Designing an antibody Fv against a helix-turn-helix regulator

The target is a helix-turn-helix transcriptional regulator from Eisenbergiella, possibly just one domain of the full protein.

Target sequence: MNKYHLCHTFKEITGATMLEYLNNVRLSKAHSLLMDTGYSMEEIARETGFSSSLNLSRVFKKAYGMAPTQFRKRKESMR

The site spans a helical stretch bearing Leu19, Glu20 and Asn23, a loop of Phe50, Ser51 and Ser52, and a helix presenting Leu54, Asn55, Arg58, Val59, Lys61 and Lys62. The binder is an antibody Fv.

Starting design: VH: QVQLQQSGAELMKPGASVKISCKATGYTFTKYDIAWVKQRPGHGLEWIGEIDPSDGETNYNEKFKGKATFTADTSSNTAYMQLSSLTSEDSAVYYCARDNIMGLAFDYWGQGTTLTVSS VL: DIQMTQTTSSLSASLGDRVTISCRASQDIRNSLNWYQQKPDGTVKLLIYYANLLHSGVPSRFSGSGSGTDYSLTISNLEQEDIATYFCQQVSGLPFTFGGGTKLEIK

In silico complex, binder last:
């Protein structure tokens, strides 16, 4: 089974591409860093493997319904 | 079976406005952005901007602010781009594409809509 | 704006050949680089995303490589259906930008 077939089969079984799955794992780490640290969006992107803070923010919004900076601000206001 | 079906070719006069449609089928319309791309001979591909159909949020390339306006109708699964104050520089093929933000790519494209602006 | 440069605007090759199309970014885009194929009839398809990942349904003779500012698309065992124009795209920063395209002809 070549790598092309394996990637295609992954999509068929899980309903997601390998990058989509990886980005969901990266999001989980990003969420933890947002909650537990004062890291900047650039630092979080670097730490989690997102290619940029822009891509972190766009992917995060699709998953959580709001931007990471809004998410952190909401957490701080709930103190 | 993801498909983006665009409206047909348009022939317009300078100063007019036009609205190009992009009907999405085969996926949950609100889960992906719709991007718009311009192609003129000799100028390659230009990203015009995107709309998030779930909340109507838009991002425009600064070059096209004031020229292009995006809307999306979730009841018909259709995205629209309006181009205003047409000039000959607006003559191009226009594509809609699905932006798979989780996968960081425009993974499906419409067939293109040719716009000709002539006096 | 991040400028994407494809220095080769057109390329001729024979059936069965291996061809490489280059794309350079004006700054590090950290693999946020896609490759698209536009057929002569205007049909556009995604080939490669994230610099080297093959999109679903794309033949394995297509591959992507590179990092930082320098990226490449390789087509092995060239086929007639590969007559097209190939565009790179960066999605690292707004506005998203495309290379100028490389037209591939078979002769």
């Amino acid at each position: 089974m070549n790598k092309y077939h394996l990637c295609h089969t992954f999509k068929e079984i899980t309903g997601a591409t390998m990058l989509e799955y990886l980005n969901n794992v990266r999001l989980s780490k990003a969420h933890s860093l947002l909650m537990d640290t004062g890291y900047s969006m650039e630092e979080i992107a670097r730490e989690t493997g997102f290619s940029s803070s822009l891509n972190l923010s766009r992917v995060f919004k699709k998953a959580y319904g709001m931007a990471p900076t809004q998410f952190r601000k909401r957490k701080e206001s709930m103190r | 079976q993801v498909q983006l079906q665009q409206s047909g070719a348009e022939l317009m006069k300078p100063g007019a406005s036009v609205k190009i449609s992009c009907k999405a089928t085969g996926y949950t319309f609100t889960k992906y952005d719709i991007a718009w791309v311009k192609q003129r001979p000799g100028h390659g591909l230009e990203w015009i901007g995107e709309i998030d159909p779930s909340d109507g949020e838009t991002n425009y390339n600064e070059k096209f602010k004031g020229k292009a306006t995006f809307t999306a109708d979730t009841s018909s699964n259709t995205a629209y781009m309006q181009l205003s104050s047409l000039t000959s520089e607006d003559s191009a093929v226009y594509y809609c594409a699905r932006d798979n933000i989780m996968g960081l790519a425009f993974d499906y494209w419409g067939q293109g809509t040719t716009l000709t602006v002539s006096s | 704006d991040i400028q994407m440069t494809q220095t080769t605007s057109s390329l001729s090759a024979s059936l069965g050949d291996r061809v490489t199309i280059s794309c350079r970014a004006s700054q590090d885009i950290r693999n946020s680089l896609n490759w698209y194929q536009q057929k002569p009839d205007g049909t556009v398809k995604l080939l490669i995303y994230y610099a080297n990942l093959l999109h679903s349904g794309v033949p394995s003779r297509f591959s992507g490589s590179g990092s930082g500012t320098d990226y490449s698309l390789t087509i092995s065992n060239l086929e007639q259906e590969d007559i097209a124009t190939y565009f790179c795209q960066q999605v690292s920063g707004l506005p998203f930008t495309f290379g100028g395209g490389t037209k591939l002809e078979i002769k």

Binder residues are marked HC (heavy chain) or LC (light chain), and unmarked residues belong to the target. Numbering runs sequentially along each chain, not by an antibody scheme. Every complex here is a model, and every binding outcome is a prediction drawn from such models. Each mutant is built on and compared with the parent, the best design so far.

Mutant 1 is HC D99N + HC N100R + LC R30F + LC F96I. HC Asp99 forms a salt bridge with Arg58, and HC Asn100 hydrogen-bonds to Glu20. LC Arg30 bonds to the Phe50 backbone and rests against Ser51, while LC Phe96 lies against Arg58. The mutant ranks far worse, and no reliable bound arrangement emerges. Disturbing two partners of Arg58 may be costly, but the four replacements cannot be separated.

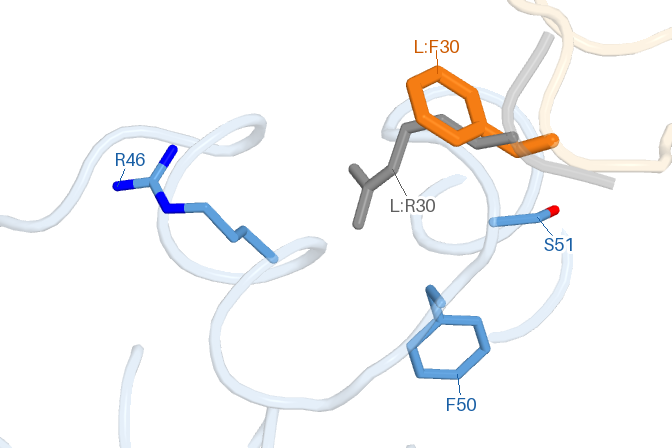
LC R30F near Arg46, Phe50 and Ser51, with the old side chain gray, the new one orange and target residues blue. Each close-up shows one of several predicted models, with close polar atoms joined by dashes; the text counts only contacts that most of the models share.

Mutant 2 is HC D33F + LC S56Q. HC Asp33 pairs with Lys62, whereas LC Ser56 only grazes His8. The combination is predicted to be severely damaging, and the model cannot place the Fv with confidence. The likelier cause is the exchange of a carboxylate for a bulky, uncharged ring beside a lysine.

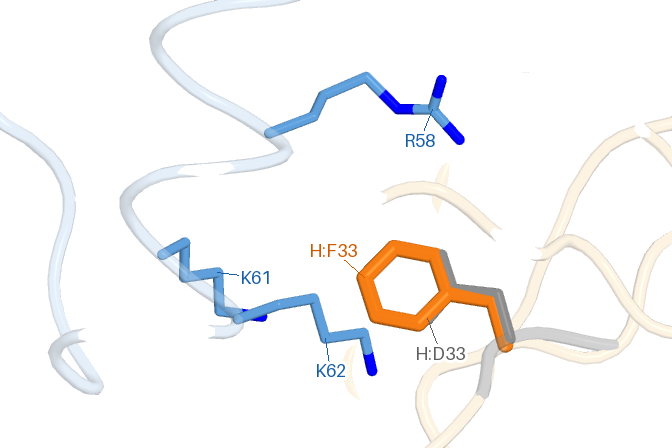
HC D33F, laid onto the earlier design's pose, with Arg58, Lys61 and Lys62.

Mutant 3 is HC I101L + LC S92N. HC Ile101 nestles against Arg58, Val59 and Lys62, and LC Ser92 makes a backbone hydrogen bond with Ser52. Computed binding goes down sharply, leaving no dependable contacts to inspect. Leucine branches farther from the backbone than isoleucine and may fit poorly, although the asparagine could equally be responsible.

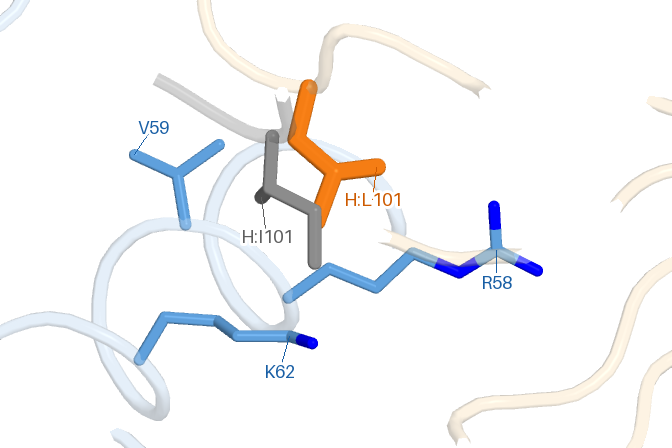
HC I101L beside Arg58, Val59 and Lys62.

Mutant 4 is HC D52Q + LC R30L. HC Asp52 forms salt bridges with both Lys61 and Lys62, and LC Arg30 holds the loop at Phe50 and Ser51. This pair ranks far below the parent, with no trustworthy complex. Glutamine lacks the charge for the lysines, and leucine's side chain cannot hydrogen-bond, so either loss could matter.

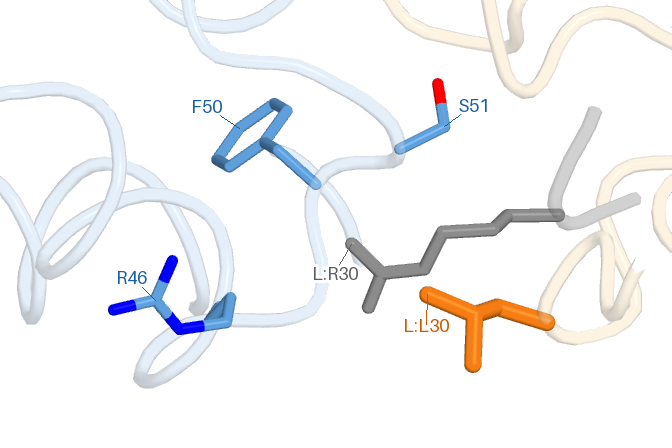
LC R30L beside Arg46, Phe50 and Ser51.

Mutant 5 is HC D55A + HC E57V. Both original residues, in CDR-H2, pair with Lys61. Computed binding falls steeply, and the binding geometry becomes uncertain. Since both replacements strip negative charge from around one lysine, the acidic cluster probably helps anchor the Fv.

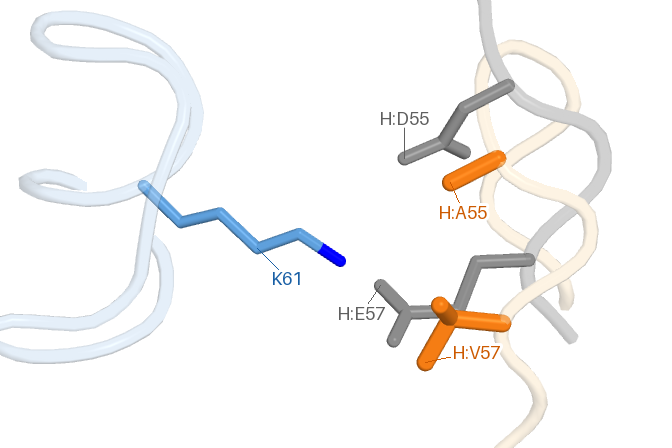
HC E57V and HC D55A around Lys61.

Mutant 6 is HC I101M + HC M102H. In CDR-H3, HC Ile101 contacts Arg58, Val59 and Lys62, while HC Met102 lies against Glu20 and Val59 and makes a backbone hydrogen bond with Asn23. The change is predicted to be highly damaging and yields no convincing model of binding. A flexible chain and a polar ring may be poor substitutes for this compact hydrophobic pair.

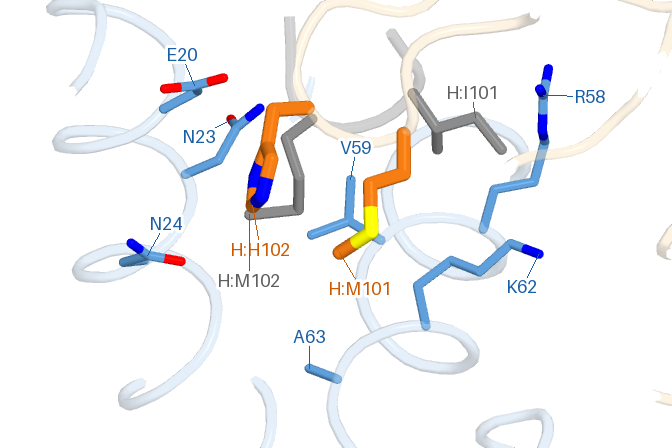
HC M102H and HC I101M among Glu20, Asn23, Asn24, Arg58, Val59, Lys62 and Ala63.

Mutant 7 is HC T28S + HC L104M. HC Thr28 has no consistent target contact, and HC Leu104 sits against Leu19 and Asn55. The mutant ranks better and becomes the parent. HC Met104 keeps both neighbors, HC Met102 adds packing with Asn23, and LC Asn52 gains a backbone hydrogen bond with Lys3. HC Ser28 stays out of contact, so the pliable methionine is the more plausible source of the gain, though it is not tested alone.

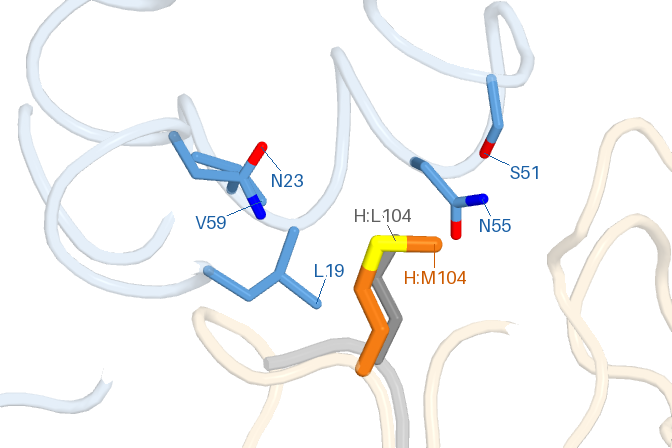
HC L104M with Leu19, Asn23, Ser51, Asn55 and Val59.

Mutant 8 is HC Y32F + LC L54F. HC Tyr32 brushes Lys62, and LC Leu54 leans on Tyr4. The pair is predicted to be tolerated, with no clear gain, so the parent stays. Each phenylalanine retains its predecessor's contact, and LC Tyr49 picks up Thr17. Neither the tyrosine hydroxyl nor the leucine's exact shape seems important here.

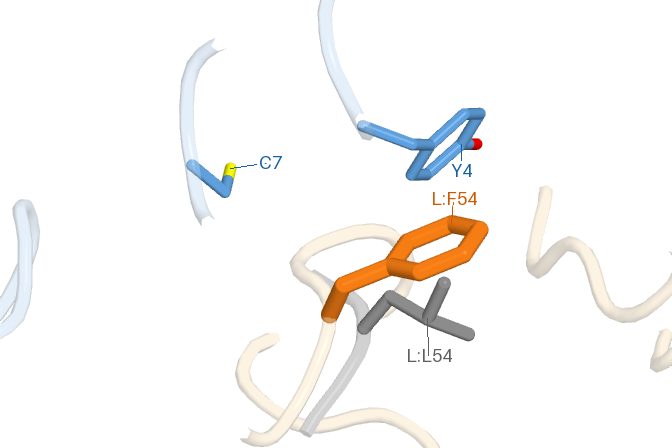
LC L54F near Tyr4 and Cys7.

Mutant 9 is HC E57D + HC I101T + HC M102L + LC Y50H. HC Glu57 pairs with Lys61, and HC Ile101 meets Arg58, Val59 and Lys62. HC Met102 covers Glu20, Asn23, Asn24 and Val59, and LC Tyr50 touches Leu19. Computed binding goes down. Most contacts survive, but HC Leu102 no longer packs against the two asparagines, and the bond to Lys3 disappears. The more polar threonine and histidine may also suit their hydrophobic neighbors less well.

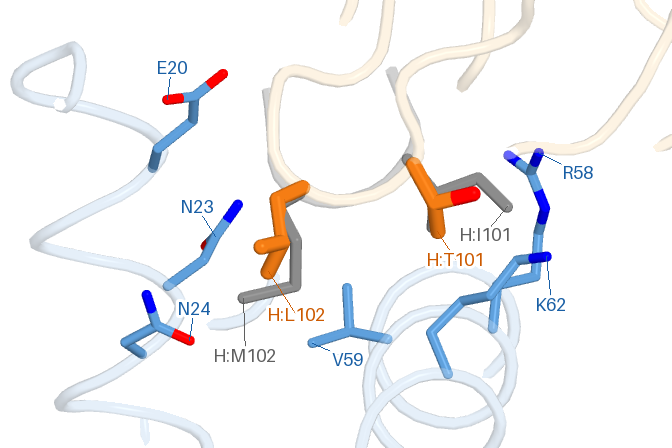
HC M102L and HC I101T with Glu20, Asn23, Asn24, Arg58, Val59 and Lys62.

Mutant 10 is HC D33E + LC G93Y. In the current parent, HC Asp33 bridges both Arg58 and Lys62, while LC Gly93 scarcely reaches Leu54. The ranking is essentially unchanged, and the parent is kept. HC Glu33 holds only Arg58, and HC Met104 loses Leu19, but LC Tyr93 settles against Ser52 and LC Tyr50 bonds to Arg26. Gains and losses may cancel, with the retained negative charge limiting the cost.

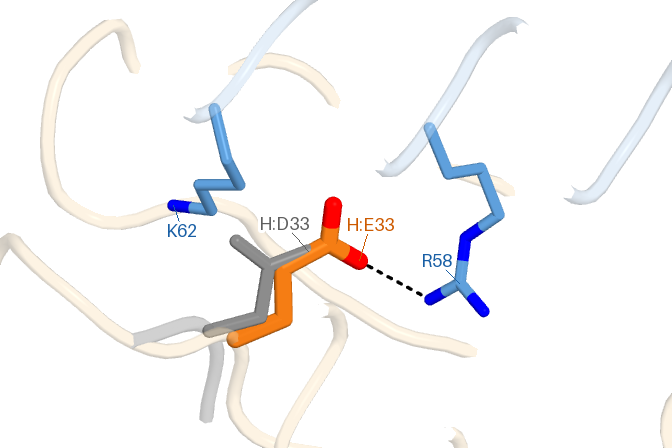
HC D33E beside Arg58 and Lys62.

Mutant 11 is HC D33Q + LC V91F. HC Asp33 pairs with Arg58 and Lys62, and LC Val91 now lightly touches Leu54 and Asn55. This mutant ranks worse. HC Gln33 makes neither salt bridge, and the Lys3 bond is lost, although backbone hydrogen bonds link LC Phe91 to Asn55 and HC Thr30 to Lys62. Glutamine resembles the tolerated glutamate in size, which suggests that charge is what counts here.

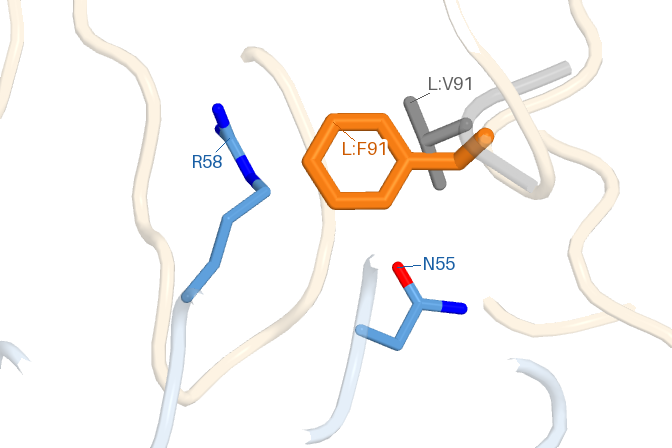
LC V91F beside Asn55 and Arg58.

Mutant 12 is HC E50W + LC S92Y. HC Glu50 forms a salt bridge with Arg58, and LC Ser92 has its backbone bond with Ser52. The combination is predicted to be advantageous and is carried forward. HC Trp50 packs against Arg58, which LC Phe96 releases, and HC Thr30 gains a backbone bond with Lys62. LC Tyr92 keeps the Ser52 bond while covering Ser51 and Ser52. Either ring could help, since aromatics can stack on arginine or bury loop surface.

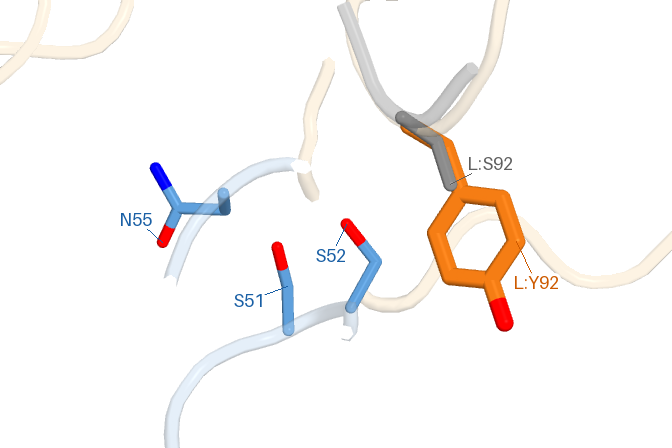
LC S92Y with Ser51, Ser52 and Asn55.

Mutant 13 is HC D33F + HC D55Q. HC Asp33 pairs with Arg58 and Lys62, and HC Asp55 with Lys61. Computed binding drops heavily. Both new side chains merely skim the target, and HC Asp52 also loses its bridge to Lys61, although LC Phe96 regains Arg58. As in mutants 2, 4, 5 and 11, removing acids that face the basic helix is the likely problem.

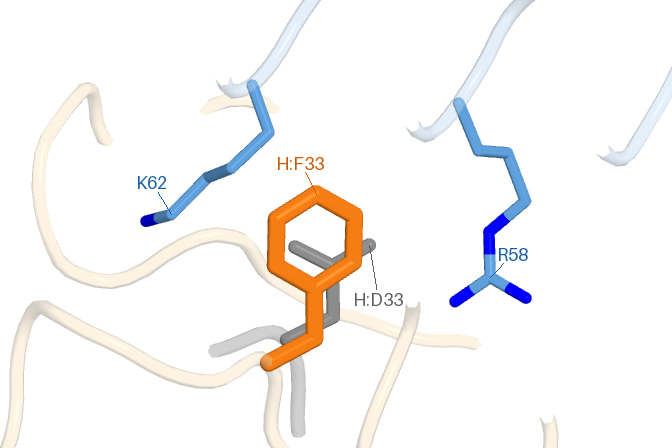
HC D33F beside Arg58 and Lys62.

Mutant 14 is HC W50E + LC Y92F. HC Trp50 lies against Arg58, and LC Tyr92 covers Ser51 and Ser52. The mutant ranks about level with the parent, which is retained. HC Glu50 restores its salt bridge, LC Phe96 returns to Arg58, and HC Thr30 loses its bond. LC Phe92 reproduces the tyrosine's contacts. This suggests that the ring at LC 92 supplies much of mutant 12's gain, with neither its hydroxyl nor the tryptophan essential.

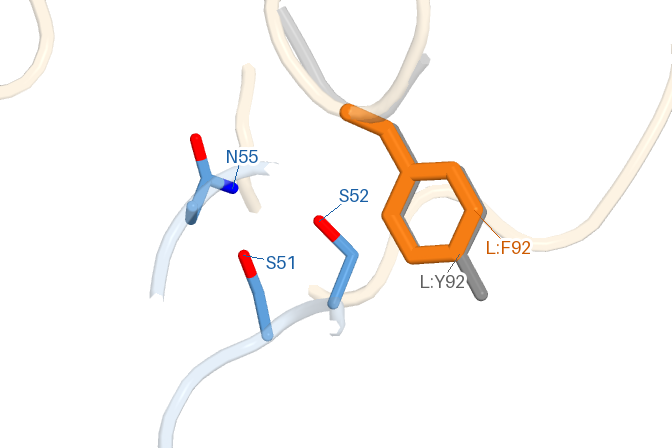
LC Y92F with Ser51, Ser52 and Asn55.

Mutant 15 is HC M102I + HC G103L + LC S32N + LC Y50L. HC Met102 spans Glu20, Asn23, Asn24 and Val59, and HC Gly103 makes only glancing contact with Leu19 and Glu20. LC Ser32 hydrogen-bonds to Ser51, and LC Tyr50 rests on Leu19. Computed binding goes up, making this the new parent. HC Ile102 packs against Leu19 and Glu20, HC Leu103 reaches Ala16, and LC Leu50 stays on Leu19. LC Asn32 bonds to both the side chain and backbone of Ser51. HC Met104 gains Leu54 and Arg58, and LC Tyr49 bonds to the Ala16 backbone. Better hydrophobic coverage may outweigh the lost contacts, including HC Asn100 with Glu20, HC Ile101 with Val59 and LC Arg30 with Ser51, but no single replacement can be credited.

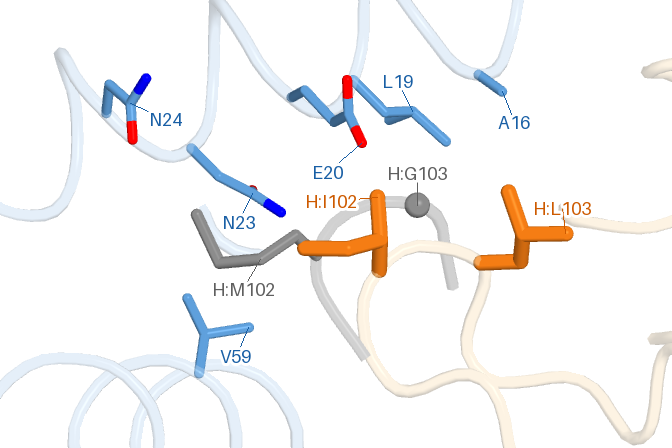
HC M102I and HC G103L with Ala16, Leu19, Glu20, Asn23, Asn24 and Val59.

Mutant 15 is the best design overall, combining its own replacements with those of mutants 7 and 12. It ranks far better than the start, and its predicted interface is moderately confident.

Final design: VH: QVQLQQSGAELMKPGASVKISCKATGYSFTKYDIAWVKQRPGHGLEWIGWIDPSDGETNYNEKFKGKATFTADTSSNTAYMQLSSLTSEDSAVYYCARDNIILMAFDYWGQGTTLTVSS VL: DIQMTQTTSSLSASLGDRVTISCRASQDIRNNLNWYQQKPDGTVKLLIYLANLLHSGVPSRFSGSGSGTDYSLTISNLEQEDIATYFCQQVYGLPFTFGGGTKLEIK

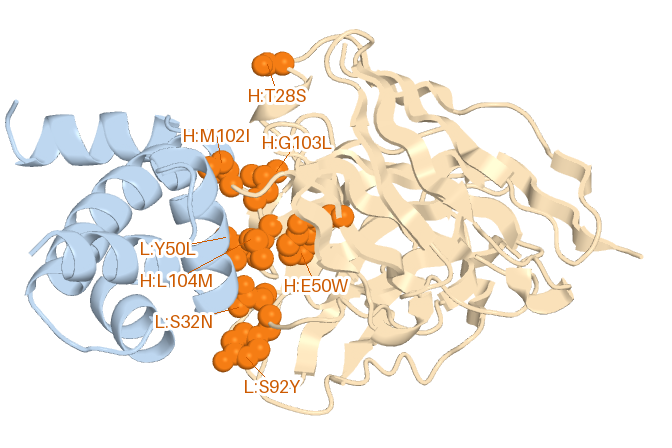
The final complex, with the target pale blue, the binder pale orange and side chains that differ from the start as orange spheres.

The predictions favor a binder that meets Arg58, Lys61 and Lys62 with acids at HC 33, 52, 55, 57 and 99, while HC 50 accepts glutamate or tryptophan. They favor a hydrophobic CDR-H3, with HC Ile101 against Arg58 and Lys62, HC Ile102 and HC Leu103 over Ala16, Leu19 and Glu20, and HC Met104 against Leu54, Asn55 and Arg58. At the serine loop, the preferred design offers an aromatic ring at LC 92 and a hydrogen-bonding side chain at LC 32. Avoid neutralizing the acidic cluster, and be wary of replacing HC Ile101 or LC Arg30. Every mutant that does so ranks worse, although each also carries another replacement.